# Nanobody variants against a DUF4440 domain-containing protein

Target, a DUF4440 domain-containing protein from Alphaproteobacteria: MRSTGARDHEELKRLNARINDAENRGDRVFLAAVLAPKFAFQRADPERTVDDAGTFLQKVAPGGERTIRVLKPIQLFNDRALVQCIVTQGGRDYHNLRLFVRRDEEWKLLAWANEPH

Starting nanobody, numbered sequentially along the chain: QVQLQESGGGLVQTGGSLRLSCKASGRTYSIVAMAWSRQAPGKQREFVASIRGSDGSTYYSGSVKGRFTVSRDNAKETVYLQMNDLKPEDSAVYYCAALYAVRYRGSVDYTTYWGRGTQVTVSS

A model of the two together, with the target as the first chain:
């Protein structure tokens, strides 16, 4: 079934909220399910550390009360989507860039970078 | 209601191998992923490996990559963990997990079910 743009926007907004919740709860099983093959996350640290899926999942820990605001518009390009969001944690805002790819009717997170806002 | 049953744990010498299995049973929704985690005494539970149901993609923690292999028998809703070159640091209770996804009107609700665990002890 081919998704419409409006359906894709709503699905991606909900998916990003669930990723945020999973990080808060330390739900590594959910997070592993939503990562695409060859996932990469460039951290905001001075060294610009790049984590693969295993390293990202190993670092997930419950604790922080992250809140998320997904920015409009979500940019759709065929089976790719670029989502920007502001994540607030510990009184600090982080601007997040997330590239999603669609496979078998499911959006998967392929690439992620963040920076202090 | 979903139940997860792990098996295959036990005592093994350093350098040895074990194969864990976990079967999901009961009333089930679509399983979208299965995973293994472990917990040693006094430590937090840590991710070990997972396998996605849709395409068989696997992920491993850095501490086990190259030594452990996760696989799934879709027909039996069973996940396996082949553990090779075992080290004393691998001693822990190993827990199976299954992630279920329920789609409803463009919304997805995820639930993770956990097994009771199986003990792996690696002696020096």

All structures and binding changes here are computational predictions, not measurements.

## Arginine 52 to glutamate

Mutating arginine 52 to glutamate in CDR2 gives a variant that ranks lower than the starting nanobody. Arg52 rests against target Ala33 and hydrogen bonds to the backbone of target Leu35, though it lies near the like-charged target Lys108. Glutamate would remove that repulsion but cannot donate the hydrogen bond, which may matter more. The variant has no reliable pose to check this against.

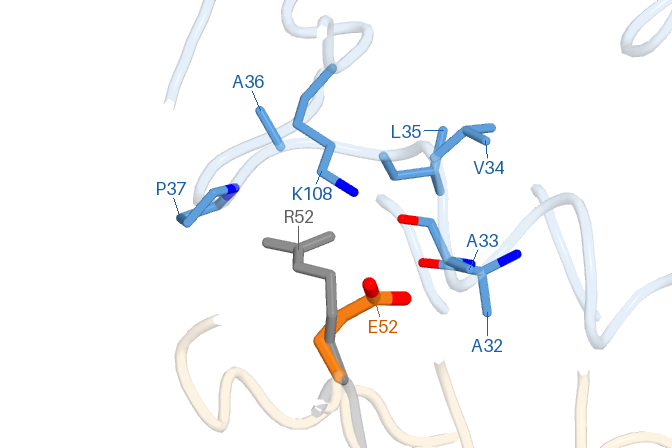
Arginine 52 to glutamate, laid onto the earlier pose near target Ala33, Leu35 and Lys108, with the old side chain gray, the new one orange and target residues blue. In every panel, a dashed line is a polar contact in that particular model; the text counts only contacts that most of the models share.

## Leucine 99 to valine and arginine 103 to lysine

Two CDR3 mutations, leucine 99 to valine and arginine 103 to lysine, together outperform the starting nanobody by a wide margin in silico. The pose shifts. Leu99 lay against target Phe30, whereas the smaller Val99 meets Val29 and Ala33 on the same helix. Position 103 trades a salt bridge with target Glu11 for one with Glu105.

The binder's backbone gains hydrogen bonds from Gly106 to target Ser3 and from Val108 to target Glu11 and Arg14, and its Arg52 no longer sits close to target Lys108. The gain may come from this reseating, but neither mutation can be credited alone. The pair is carried forward as the parent sequence.

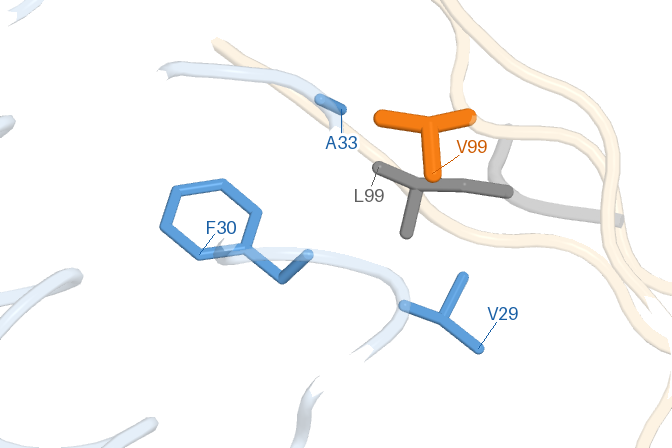
Leucine 99 to valine, with target Val29, Phe30 and Ala33.

## Arginine 52 to leucine

With arginine 52 changed to leucine, the design ranks lower than the parent sequence. In the shifted pose, Arg52 hydrogen bonds to the backbone of target Ala32 and Leu35. Leucine offers only nonpolar contact with target Ala33, which binder Val32 now also touches, and binder Gly106 loses its bond to target Ser3. The added packing apparently does not cover these losses.

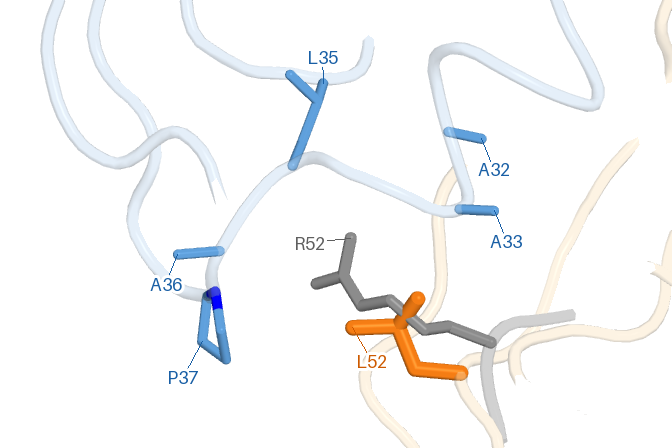
Arginine 52 to leucine, with target Ala32, Ala33 and Leu35.

## Valine 108 to isoleucine

Changing valine 108 to isoleucine in CDR3 leaves the ranking essentially unchanged. Ile108 keeps valine's packing on target Glu11 and its backbone bond to target Arg14, but loses the backbone bond to Glu11 and the contact with Glu106. Elsewhere, binder Phe47 and Ala97 gain packing while Gly106 loses its hydrogen bond. An extra carbon seems to offer little among acidic neighbors, and the parent sequence stays.

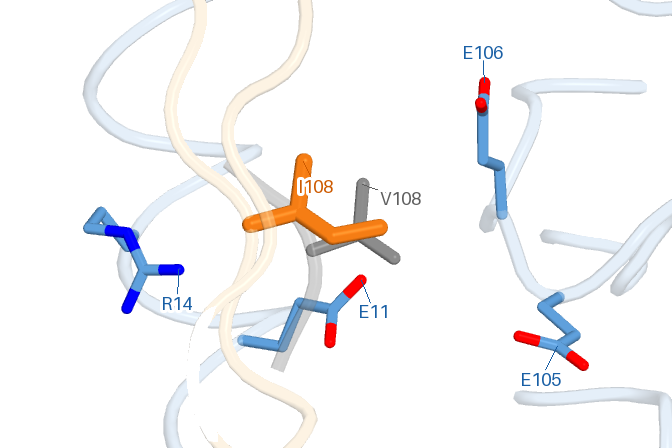
Valine 108 to isoleucine, with target Glu11, Arg14 and Glu106.

## Tyrosine 110 to glutamate

The tyrosine 110 to glutamate variant underperforms badly in silico. This CDR3 tyrosine lies against target Leu15, Phe30 and Val34, hydrogen bonds to the backbone of target Trp107, and bonds to target Arg18 through its own backbone. No dependable pose emerges for the variant. The likely problem is that a charged carboxylate replaces an aromatic ring in a hydrophobic patch.

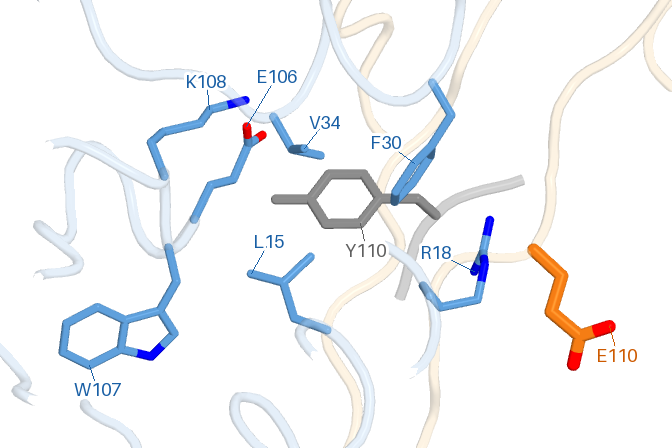
Tyrosine 110 to glutamate, laid onto the earlier pose near target Leu15, Arg18, Phe30, Val34 and Trp107.

## Valine 108 to arginine

Replacing valine 108 with arginine yields a design that ranks higher. Arg108 retains valine's backbone bonds to target Glu11 and Arg14 and its packing on Glu11 and Glu106. It also reaches target Glu105, lying against it and hydrogen bonding to its backbone. A long, positive side chain plausibly suits this cluster of glutamates.

Binder Tyr104, Ser107 and Asp109 all gain contacts with target Arg14, although Lys103 loses its salt bridge and Gly106 its hydrogen bond. This variant becomes the parent sequence.

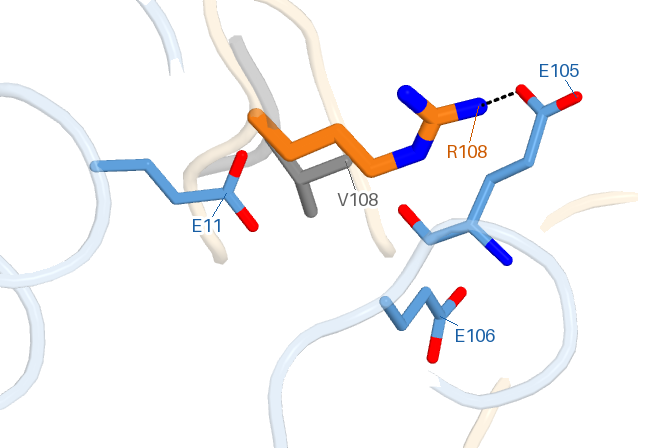
Valine 108 to arginine, with target Glu11, Glu105 and Glu106.

## Arginine 105 to tyrosine

Arginine 105 to tyrosine, also in CDR3, ranks far below the parent sequence. Arg105 only grazes target Arg2 and Glu10, and Tyr105 makes a backbone hydrogen bond to Arg2. However, binder Tyr104 loses its packing on target Arg14, and Ser107 and Arg108 lose their hydrogen bonds to it. This suggests that a residue with little direct contact can still help position the loop.

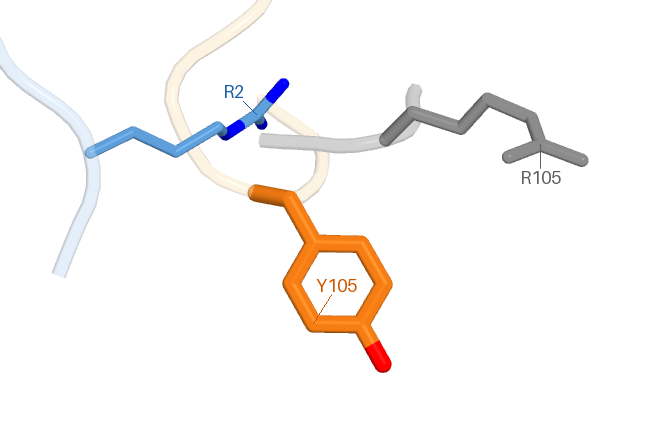
Arginine 105 to tyrosine beside target Arg2, with the old binder laid onto the new pose.

## Arginine 52 to isoleucine

The arginine 52 to isoleucine variant ranks about level with the parent sequence, which is retained. Isoleucine exchanges the hydrogen bonds to the backbone of target Ala32 and Leu35 for packing on Ala32, so those bonds appear dispensable here. Leucine fared worse in an earlier parent sequence, where a CDR3 bond was lost too, so side-chain shape or background could explain the difference.

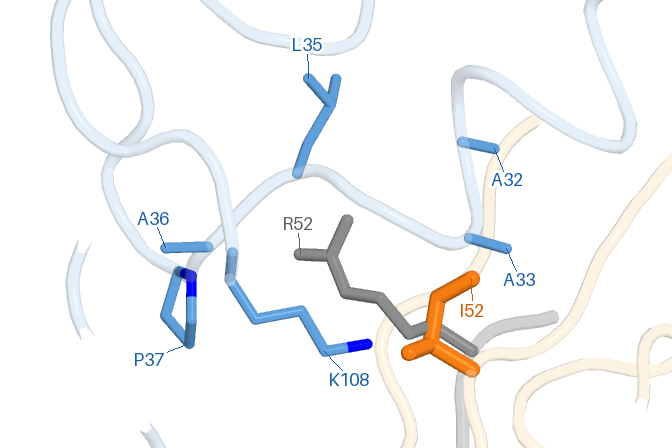
Arginine 52 to isoleucine, with target Ala32, Ala33 and Leu35.

## Aspartate 109 to glutamine and threonine 112 to tyrosine

Combining aspartate 109 to glutamine with threonine 112 to tyrosine in CDR3 sends the ranking sharply lower. Asp109 forms salt bridges with target Arg14 and Arg18, while Thr112 just brushes target Val29. Neutral glutamine cannot keep the salt bridges, and tyrosine might crowd the helix bearing Val29. With the pose uncertain and both mutations present, the cause cannot be assigned.

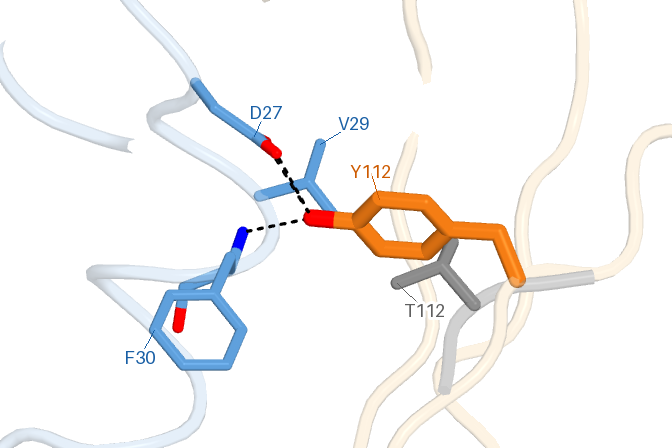
Threonine 112 to tyrosine, with target Asp27, Val29 and Phe30.

## Serine 107 to glutamate

Mutating serine 107 to glutamate in CDR3 produces a variant that ranks much lower. Ser107 fits against target Arg7 and Glu11 and hydrogen bonds to Arg14. Glu107 forms salt bridges with target Arg2 and Arg14 but presses against the like-charged Glu10. Binder Tyr104 and Arg108 also lose their hold on target Arg14. Repulsion and a disturbed loop probably outweigh the new ion pairs.

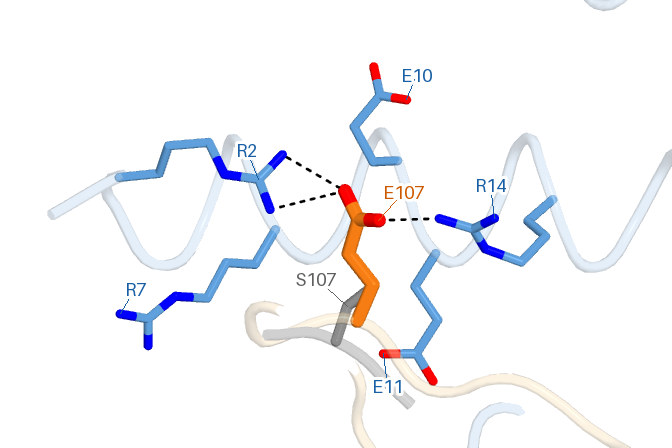
Serine 107 to glutamate, with target Arg2, Arg7, Glu10, Glu11 and Arg14.

## Serine 107 to asparagine and tyrosine 110 to aspartate

Serine 107 to asparagine, paired with tyrosine 110 to aspartate, underperforms heavily in silico. In the parent sequence, Ser107 hydrogen bonds to target Arg14 and Tyr110 covers target Phe30 and Val34. The variant's pose cannot be trusted. An acid at 110 again looks ill suited to these nonpolar residues, as the glutamate result suggests, but Asn107 may contribute.

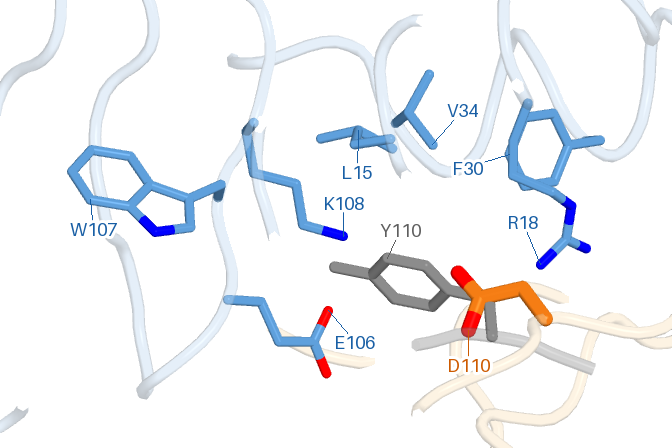
Tyrosine 110 to aspartate, with target Leu15, Arg18, Phe30 and Val34.

## Tyrosine 100 to histidine and serine 107 to asparagine

A variant carrying tyrosine 100 to histidine and serine 107 to asparagine ranks lower. Neither residue at CDR3 position 100 makes lasting contact with the target. Asn107 touches target Arg14 but lacks serine's hydrogen bond and its packing on Arg7 and Glu11. Binder Tyr104 and Asp109 stop packing on target Arg14, and Arg108 loses its backbone bond there. Extra bulk at 107 could be responsible, though His100 might alter the loop indirectly.

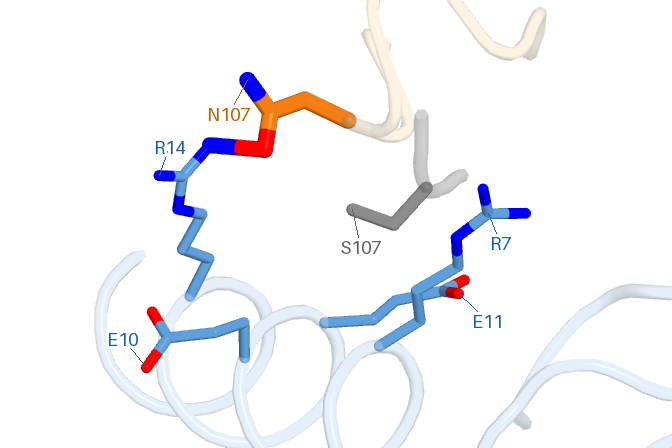
Serine 107 to asparagine, with target Arg7, Glu11 and Arg14.

## Aspartate 109 to tryptophan

Swapping aspartate 109 for tryptophan also underperforms in silico. Trp109 still lies against target Arg14, but the salt bridges to Arg14 and Arg18 disappear, along with the contacts that binder Tyr104 and Ser107 make with Arg14. These two arginines, a helical turn apart, seem better served by a small acid than by a large neutral ring.

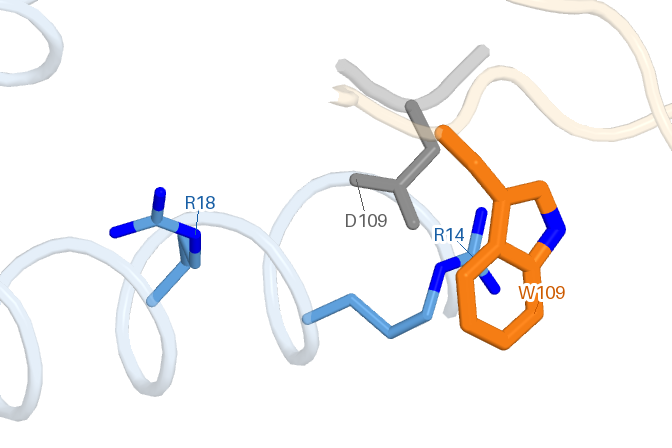
Aspartate 109 to tryptophan, with target Arg14 and Arg18.

## Arginine 52 to asparagine

With arginine 52 mutated to asparagine, the design outperforms the parent sequence in silico and replaces it. Asn52 keeps the hydrogen bond to the backbone of target Ala32 and gives up the one to Leu35, while binder Val99 loses contact with target Val29. The contacts alone do not explain the gain. A compact, neutral donor may simply fit the end of this helix more easily than a long, charged one.

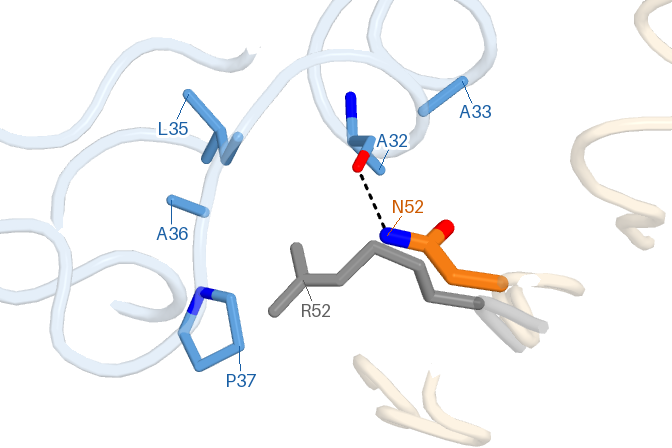
Arginine 52 to asparagine, with target Ala32, Ala33 and Leu35.

## Serine 50 to tyrosine

Serine 50 to tyrosine in CDR2 drops the design far down the ranking. Ser50 scarcely reaches target Ala32, whereas Tyr50 packs against it and hydrogen bonds to its backbone. In exchange, binder Asn52 and Tyr59 lose their own contacts with target Ala32, and Arg108 loses its backbone bond to target Arg14. The ring probably displaces its neighbors, with effects reaching CDR3.

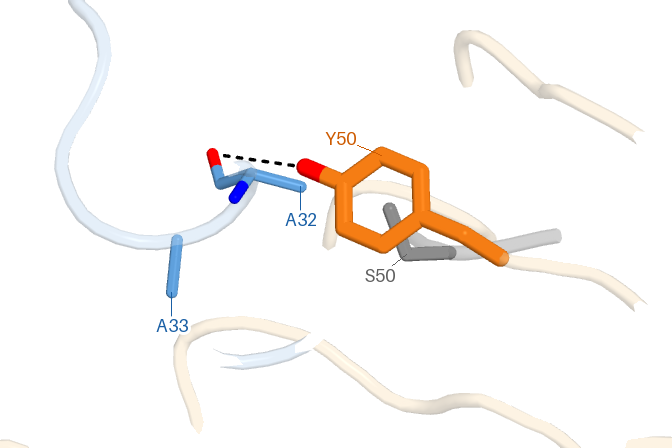
Serine 50 to tyrosine, with target Ala32 and Ala33.

## What the predictions favor

The best design carries arginine 52 to asparagine, leucine 99 to valine, arginine 103 to lysine and valine 108 to arginine. It ranks far higher than the starting nanobody, and its interface is predicted with confidence.

Final sequence: QVQLQESGGGLVQTGGSLRLSCKASGRTYSIVAMAWSRQAPGKQREFVASINGSDGSTYYSGSVKGRFTVSRDNAKETVYLQMNDLKPEDSAVYYCAAVYAVKYRGSRDYTTYWGRGTQVTVSS

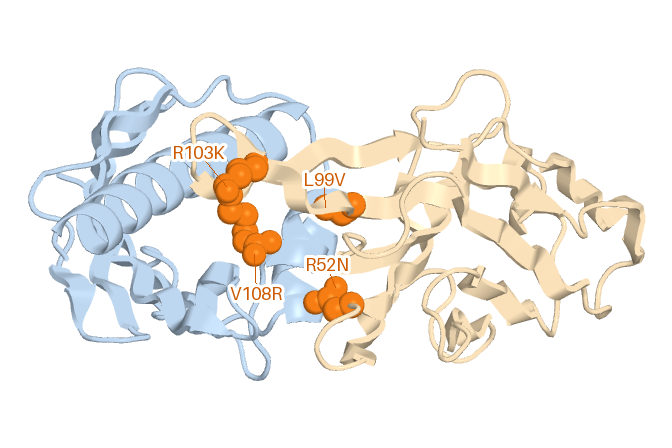
The final complex, with the target pale blue, the binder pale orange and side chains that differ from the start as orange spheres.

The predictions favor a CDR3 that matches the charges along the target helix bearing Glu11, Arg14 and Arg18. On the binder, that means a small serine at 107 bonding to target Arg14, a long cation at 108 among target Glu11, Glu105 and Glu106, and an acid at 109 bridging both arginines. Every variant that is seen to lose the backbone bond from binder Arg108 to target Arg14 ranks lower.

The target helix spanning Arg28 to Ala33 mostly takes nonpolar partners. Binder Tyr110 covers target Phe30, while binder Ala33, Ala35, Phe47, Tyr59, Val99 and Trp114 line the rest, although the framework residues were never varied. At binder position 52, a compact, neutral hydrogen-bond donor to the backbone of target Ala32 does best.

The predictions disfavor acids at binder positions 52, 107 and 110, loss of the charge at 109, and tyrosine at 50 or 105. On this target, a new contact tends not to pay when it costs the existing network around Arg14.